Mutating an antibody Fv against a bacterial nucleotidyl transferase domain protein

The target was a bacterial polymerase nucleotidyl transferase domain-containing protein: MSIPATHILKIRPICAKYGVRSLAIFGSTARGEASSDSDVDMLVTFSRPVSFLTLVALERELTEMLGREVDLQTEAALSPYLRDRILKDRQVVYAA

The starting antibody Fv was: VH: QVQLVQSGAEVKKPGASVKVSCKASGYTITKYSLNWMRQAPGQGLEWMGWIQRYDIEITYADKFQGRVTFTLDTSISTAYMELSRLRSDDTAVYYCARNTGLEMLPPKYWGQGTLVTVSS VL: DVVMTQSPLSLPVTLGQPASISCRSSQSLLNSEGTSMLHWYLQKPGQSPQLLIYLASLRASGVPDRFSGSGSGTDFTLKISRVEAEDVGVYYCMQRSQGLPTFGQGTKLEIK

Predicted complex (target, then binder):
């Protein structure tokens, strides 16, 4: 199950507020294999470095807006083993 | 949905070893760090260590160093904790618990626990 | 290792009344940005632990707003504004600031 287009439009002002450069979904949601109860895996990059609390605040606000748990990761934190797979499967939902 | 399902209860004699399994579903097991905790009857929680995501590093708490081994079988999405040279004070419920993508946050998903009883 | 000390260890409470649990750490739990890396779990009877509060004051999803966390650095408090029957269990604070994660001894909350 993918993210509805109306929710994708609501992602834009949240991403702009937090200075997001890109936001993508990946994992089972990006592949269309997720149930409606599944967490949404998201990968974020920023125009400038952000604090840990900013990452947590973004995750909480996206969760609230989607009505589903968002599991946020940064690209810098990806291991080399996972990076190529995640980047290959991702679906970009916001780019500044 | 993320689920962690652990193997069933075990009864062991002192000096034996035990191997507890933790099968992950709803995600790729190497993508997130996996913690092991235990809880003796009537006691608090104790962190035993973790496998960092994608086998970057395994850390054992000092108390268990030399007696515990964490392993991972990605082909069946299952993690294992093996504790050797068991003593009666190793009687506990053992838990696996998964971190989220923001690794410094506490573990969010917990297995149901595995009771290991060590008695003569 | 960072030692986490809870008080009280046993907390009998009348249904509908407030409850308060203290957690004190042997070292500051502030990260480099001033965020307290202190978390609270509830373990209900016969269940695995469930996350209640993280980063001292943020409620996990699905946690009722009668639960609140406060404190910073070394001294932390979990409050329940009105205790309900389903709140029975053992409450643990947990630190994950640096080094190995450690838990408090637990506070057993019971309805008297």
């Amino acid at each position: 199950m993918s993210i509805p287009a109306t929710h994708i439009l609501k992602i834009r002002p949240i991403c702009a507020k937090y200075g997001v450069r890109s936001l993508a979904i990946f994992g089972s949601t990006a592949r269309g294999e997720a149930s409606s109860d599944s967490d949404v895996d998201m990968l974020v990059t920023f125009s400038r470095p952000v604090s840990f609390l900013t990452l947590v605040a973004l995750e909480r606000e996206l969760t609230e807006m989607l009505g589903r748990e968002v599991d946020l990761q940064t690209e810098a934190a990806l291991s080399p083993y996972l990076r190529d797979r995640i980047l290959k499967d991702r679906q970009v939902v916001y780019a500044a | 949905q993320v689920q962690l399902v652990q193997s069933g209860a075990e009864v062991k004699k002192p000096g034996a070893s035990v191997k507890v399994s933790c099968k992950a579903s709803g995600y790729t097991i190497t993508k997130y760090s996996l913690n092991w905790m235990r809880q003796a009857p009537g006691q608090g929680l104790e962190w035993m260590g973790w496998i960092q995501r994608y086998d970057i590093e395994i850390t054992y708490a000092d108390k268990f160093q030399g007696r515990v081994t964490f392993t991972l079988d990605t082909s069946i999405s299952t993690a294992y904790m093996e504790l050797s040279r068991l003593r009666s004070d190793d009687t506990a419920v053992y838990y696996c618990a998964r971190n989220t993508g923001l690794e410094m946050l506490p573990p969010k998903y917990w297995g149901q626990g595995t009771l290991v009883t060590v008695s003569s | 290792d960072v030692v986490m000390t809870q008080s009280p260890l046993s907390l009998p409470v009348t249904l509908g009344q407030p409850a308060s649990i203290s957690c004190r750490s042997s070292q500051s739990l502030l990260n480099s940005e001033g965020t307290s890396m202190l978390h609270w779990y509830l373990q209900k009877p016969g269940q695995s632990p469930q996350l209640l509060i993280y980063l001292a004051s943020l409620r996990a999803s699905g946690v009722p707003d009668r639960f609140s966390g406060s404190g910073s650095g070394t001294d932390f408090t979990l409050k329940i504004s009105r205790v309900e029957a389903e709140d029975v269990g053992v409450y643990y604070c947990m630190q994950r600031s640096q080094g190995l994660p450690t838990f408090g001894q637990g506070t057993k909350l019971e309805i008297k």

Residues are numbered sequentially along each chain, without an antibody numbering scheme. The site on the target combined a hydrophobic helical patch (Phe52, Leu55 and Val56), the nearby Arg60, and an acidic region (Asp39, Asp41, Glu69 and Asp71). CDR-H3 and the light chain covered the patch, the light chain held Arg60, and mostly basic residues and tyrosines of the heavy chain met the acids. Every structure and binding effect here was predicted by computer, and none was measured.

1. Glutamine in place of heavy-chain Met104 was predicted to strengthen binding. Both side chains lay against target Phe52 from CDR-H3, so the contacts did not explain the gain. Glutamine is unbranched and similar in length to methionine, which probably let it keep the packing while adding a polar tip. This mutant became the reference, the design on which further mutations were made and judged.

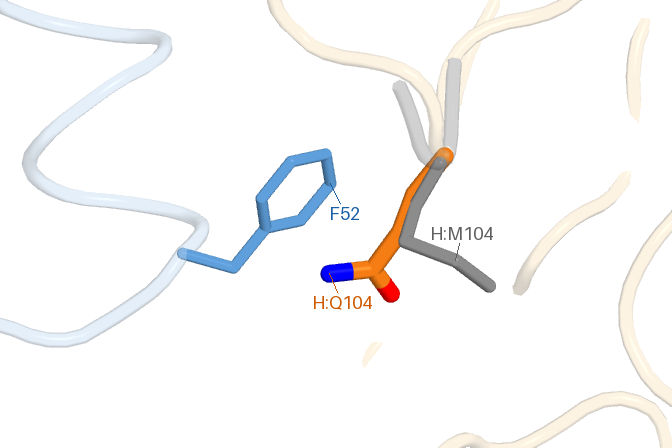
Glutamine (orange) in place of heavy-chain Met104 (gray), with target Phe52 (blue). In every panel, a dashed line is a polar contact in that particular model; a bond that most other predictions lack is treated as absent in the text.

2. With phenylalanine in place of heavy-chain Tyr54, the design ranked about the same, and the reference stood. Either ring in this CDR-H2 position rested on target Leu78, Ser79 and Leu82, suggesting that the hydroxyl contributed little.

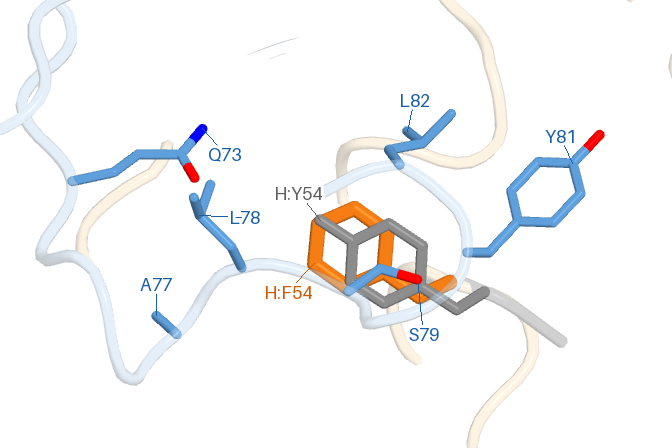
Phenylalanine in place of heavy-chain Tyr54, with target residues including Leu78, Ser79 and Leu82.

3. Isoleucine in place of heavy-chain Gln104 was predicted to bind far more weakly. It still touched target Phe52. Elsewhere, heavy-chain Tyr54 lost target Ser79, while new contacts included a hydrogen bond from heavy-chain Arg53 to target Gln73. These shifts did not account for so large a drop, though branching next to the backbone may have suited the loop poorly. Glutamine stayed.

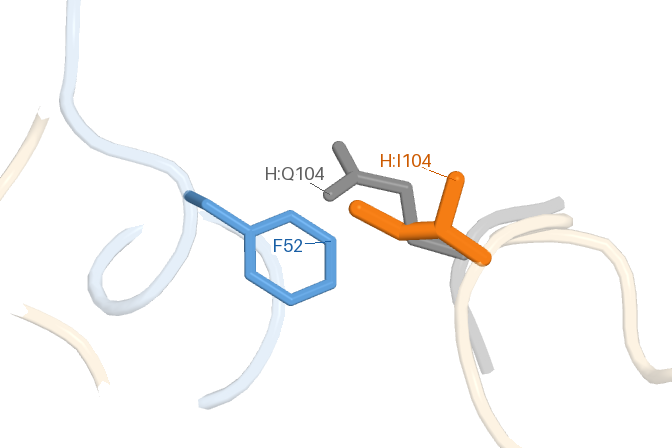
Isoleucine in place of heavy-chain Gln104, beside target Phe52.

4. Valine in place of light-chain Thr35 left predicted binding essentially unchanged and was not kept. The two similarly shaped side chains both met target Leu53 from CDR-L1, so shape may have mattered more than polarity. An added contact between light-chain Glu33 and target Phe52 brought no evident benefit.

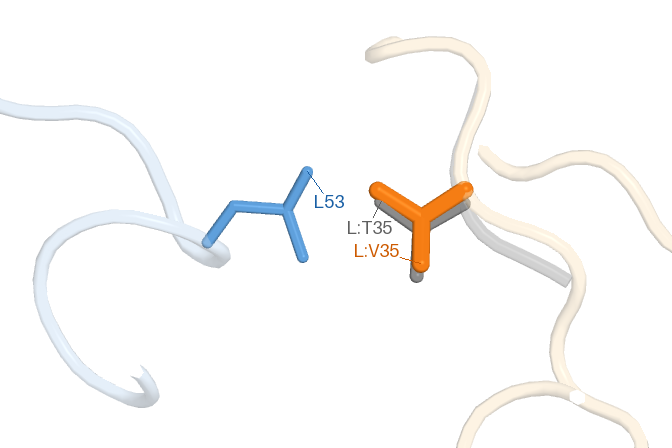
Valine in place of light-chain Thr35, beside target Leu53.

5. The mutant with tyrosine in place of heavy-chain Gln104 ranked lower and was set aside. Contact with target Phe52 persisted, and heavy-chain Leu105 gained target Val56, but light-chain Thr35 lost target Leu53. Aromatic rings often pair well, yet here the extra bulk may have disturbed the neighboring packing.

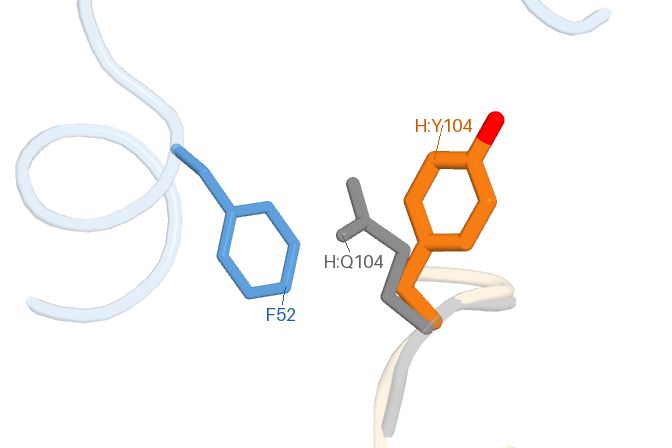
Tyrosine in place of heavy-chain Gln104, with target Phe52.

6. Aspartate in place of light-chain Glu33 was predicted to weaken binding, so glutamate remained. Both acids sat against target Ser51 and hydrogen-bonded to the backbone of target Phe52, leaving no lost contact to blame. Possibly the shorter aspartate made that bond from CDR-L1 with poorer geometry.

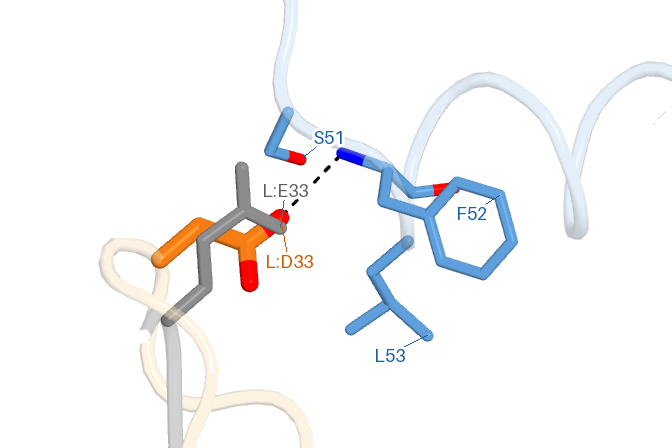
Aspartate in place of light-chain Glu33, with target Ser51, Phe52 and Leu53.

7. Phenylalanine in place of light-chain Tyr54, a framework residue, was predicted to bind worse and was dropped. The ring still leaned on target Val56, but without the hydroxyl the hydrogen bond to target Arg60 disappeared. That probably explained the contrast with heavy-chain Tyr54, which had no such bond to lose.

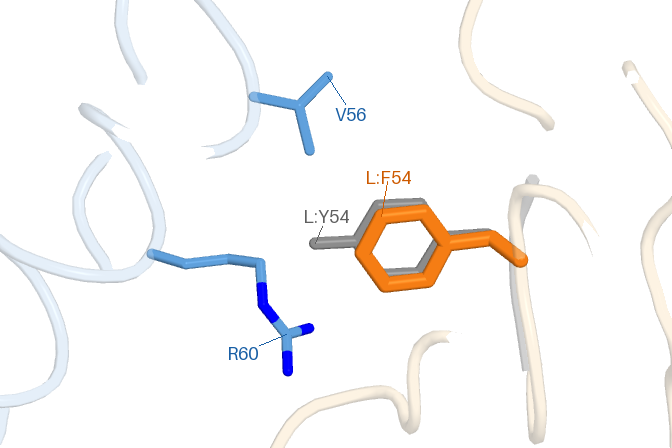
Phenylalanine in place of light-chain Tyr54, with target Val56 and Arg60.

8. With glycine in place of light-chain Leu58, the design ranked far lower. This CDR-L2 leucine had rested against target Arg60, whereas glycine made no lasting contact. Light-chain Tyr54 also lost its hydrogen bond to that arginine, and light-chain Thr35 lost target Leu53, although heavy-chain Leu105 picked up target Val56. Leucine, which was retained, may have helped position the arginine for its other partners.

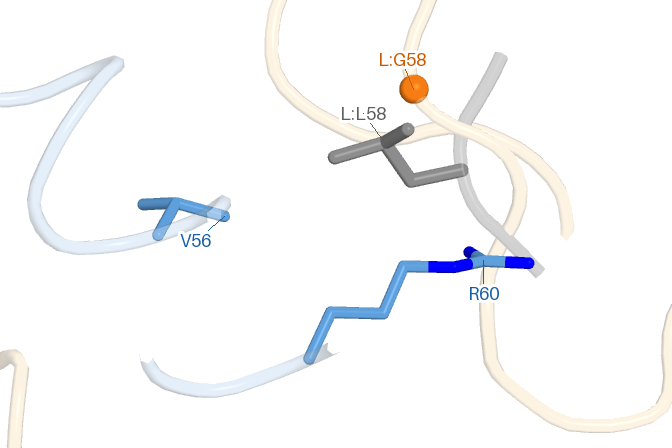
Glycine in place of light-chain Leu58, with target Val56 and Arg60.

9. Isoleucine in place of light-chain Leu58 was predicted to bind more weakly, and leucine again stayed. Isoleucine still reached target Arg60, while heavy-chain Lys31 lost its packing against target Phe26. The local contacts gave no clear cause, but the two mutants at this position suggested that both bulk and branching pattern mattered.

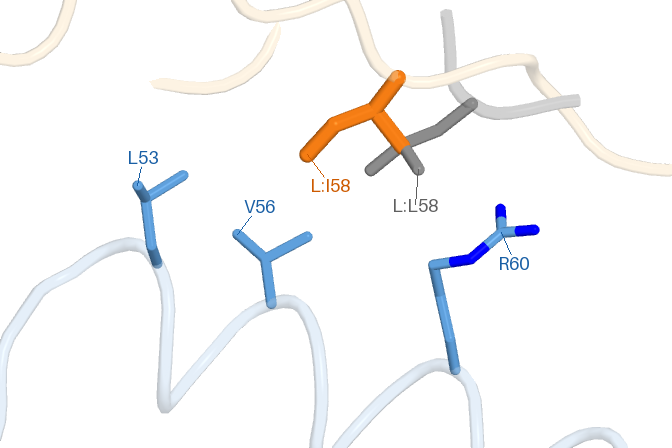
Isoleucine in place of light-chain Leu58, with target Leu53, Val56 and Arg60.

10. Glycine in place of heavy-chain Arg98 was predicted to weaken binding and was not carried forward. It removed the CDR-H3 salt bridge to target Asp71. The backbone hydrogen bond from heavy-chain Gly101 to the same aspartate went too, as did the packing of heavy-chain Lys31 against target Phe26. New contacts around target Phe52 apparently could not make up for the missing charge pair.

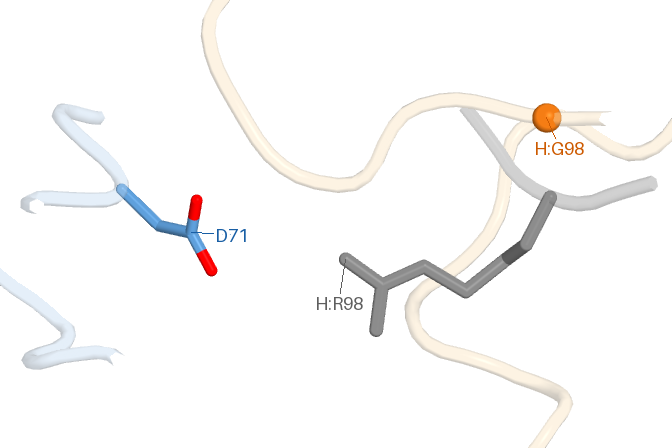
Glycine in place of heavy-chain Arg98, with target Asp71.

11. Tyrosine in place of light-chain Ser61 was predicted to bind more tightly. The CDR-L2 serine had hydrogen-bonded to target Glu69. Tyrosine instead lay against target Thr63 and Glu69 and hydrogen-bonded to the backbone of target Gly67. Its longer reach probably let it cover more surface while still satisfying a hydroxyl. It joined heavy-chain Gln104 in the new reference.

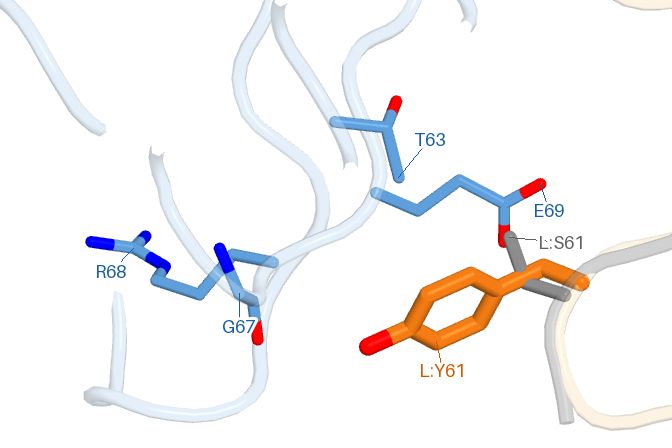
Tyrosine in place of light-chain Ser61, with target Thr63, Gly67, Arg68 and Glu69.

12. The mutant with aspartate in place of heavy-chain Gly101 ranked far lower and was discarded. Glycine had bonded to target Asp71 through its backbone. Aspartate touched target Asp71 and Leu72 and bonded to the latter's backbone, but put a negative charge near target Glu59 and Asp71. Repulsion was a likely cause, consistent with the loss of the heavy-chain Arg98 salt bridge. Heavy-chain Tyr32 also lost its bond to target Asp41, and heavy-chain Tyr54 its contact with target Leu82.

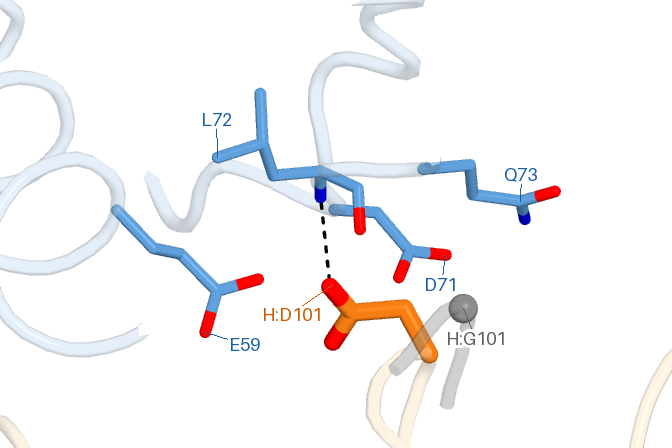
Aspartate in place of heavy-chain Gly101, with target Glu59, Asp71, Leu72 and Gln73.

13. Valine in place of heavy-chain Lys31 ranked higher and was added to the reference. This CDR-H1 lysine had formed a salt bridge with target Asp41 in the starting design, but by now it only grazed target Phe26 and Gly27. Valine settled against Phe26, and a compact hydrophobic group plausibly suited that ring better than a flexible, charged one. The gain came even though heavy-chain Tyr32 lost its hydrogen bond to target Asp71.

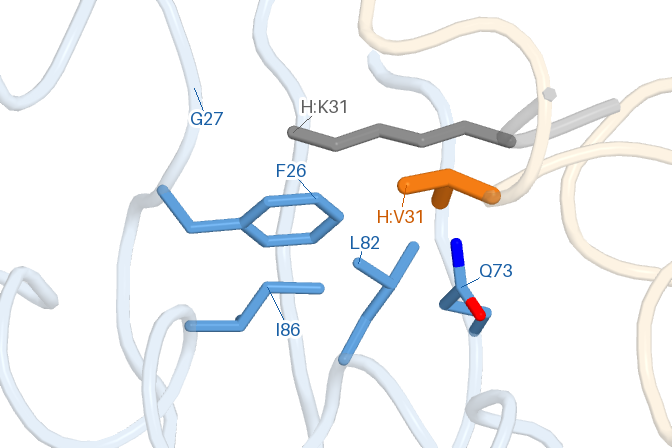
Valine in place of heavy-chain Lys31, with target residues including Phe26 and Gly27.

14. Tyrosine in place of light-chain Arg59 made no appreciable difference to predicted binding, and arginine stayed. Both residues hydrogen-bonded to target Arg60 through the CDR-L2 backbone, which probably made the side chain unimportant.

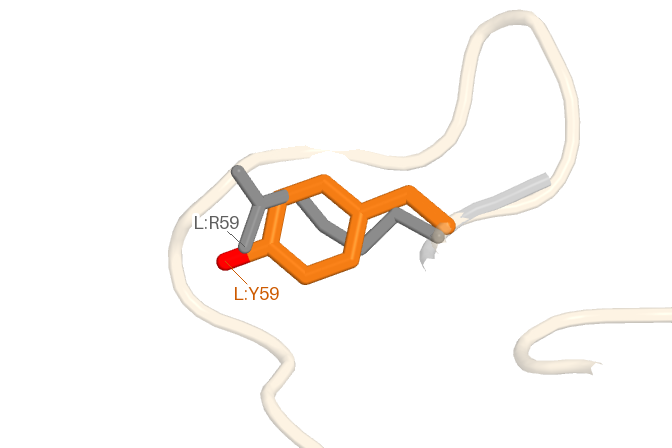
Tyrosine in place of light-chain Arg59, with no target residue near enough to be drawn.

15. With leucine in place of heavy-chain Gly101, the design was predicted to bind worse, so glycine was kept. Leucine contacted target Asp71, Leu72 and Gln73, and heavy-chain Tyr32 regained its bond to Asp71. However, glycine's backbone bond to that aspartate vanished, along with one between the backbones of heavy-chain Leu102 and target Leu72. Even an uncharged side chain seemed to hinder the loop's close approach to the target strand.

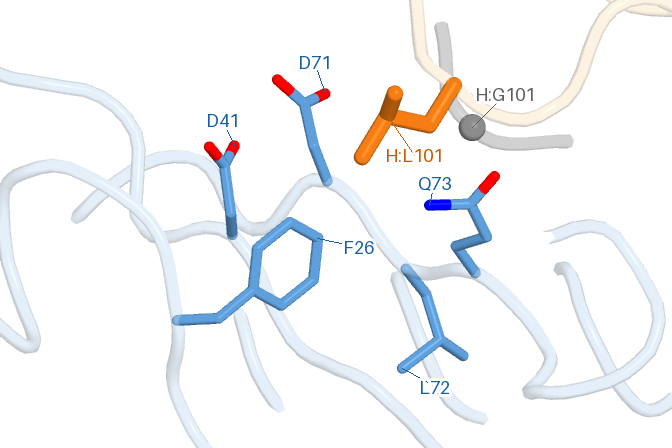
Leucine in place of heavy-chain Gly101, with target residues including Asp71, Leu72 and Gln73.

The best design carried glutamine in place of heavy-chain Met104, valine in place of heavy-chain Lys31 and tyrosine in place of light-chain Ser61. It ranked far higher than the start, and its interface was predicted with confidence.

Its sequence was: VH: QVQLVQSGAEVKKPGASVKVSCKASGYTITVYSLNWMRQAPGQGLEWMGWIQRYDIEITYADKFQGRVTFTLDTSISTAYMELSRLRSDDTAVYYCARNTGLEQLPPKYWGQGTLVTVSS VL: DVVMTQSPLSLPVTLGQPASISCRSSQSLLNSEGTSMLHWYLQKPGQSPQLLIYLASLRAYGVPDRFSGSGSGTDFTLKISRVEAEDVGVYYCMQRSQGLPTFGQGTKLEIK

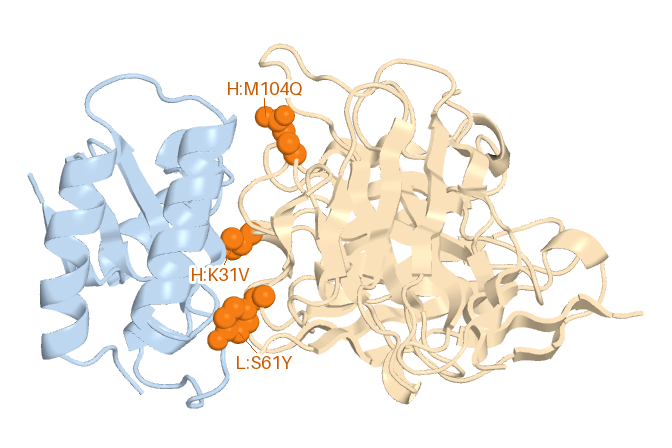
The final complex, with the target pale blue, the binder pale orange and the mutated side chains as orange spheres.

At the target's acidic region, the predictions favored arginine at heavy-chain 98 to pair with Asp71, and glycine at heavy-chain 101, apparently to preserve backbone bonds with the strand. Heavy-chain Tyr32, Lys108 and Tyr109 also engaged the acids but were not varied. Nearby, the predictions preferred a compact hydrophobic residue at heavy-chain 31, against target Phe26, and a tyrosine at light-chain 61 that could both pack and hydrogen-bond.

Around target Phe52, they favored unbranched glutamine at heavy-chain 104 and the longer acid, glutamate, at light-chain 33, amid untested hydrophobic residues from both chains. Target Arg60 was best served by leucine at light-chain 58 and the hydroxyl of light-chain Tyr54. The predictions argued against removing or reshaping those arginine partners, against isoleucine or tyrosine at heavy-chain 104, and against added bulk or, especially, negative charge at heavy-chain 101.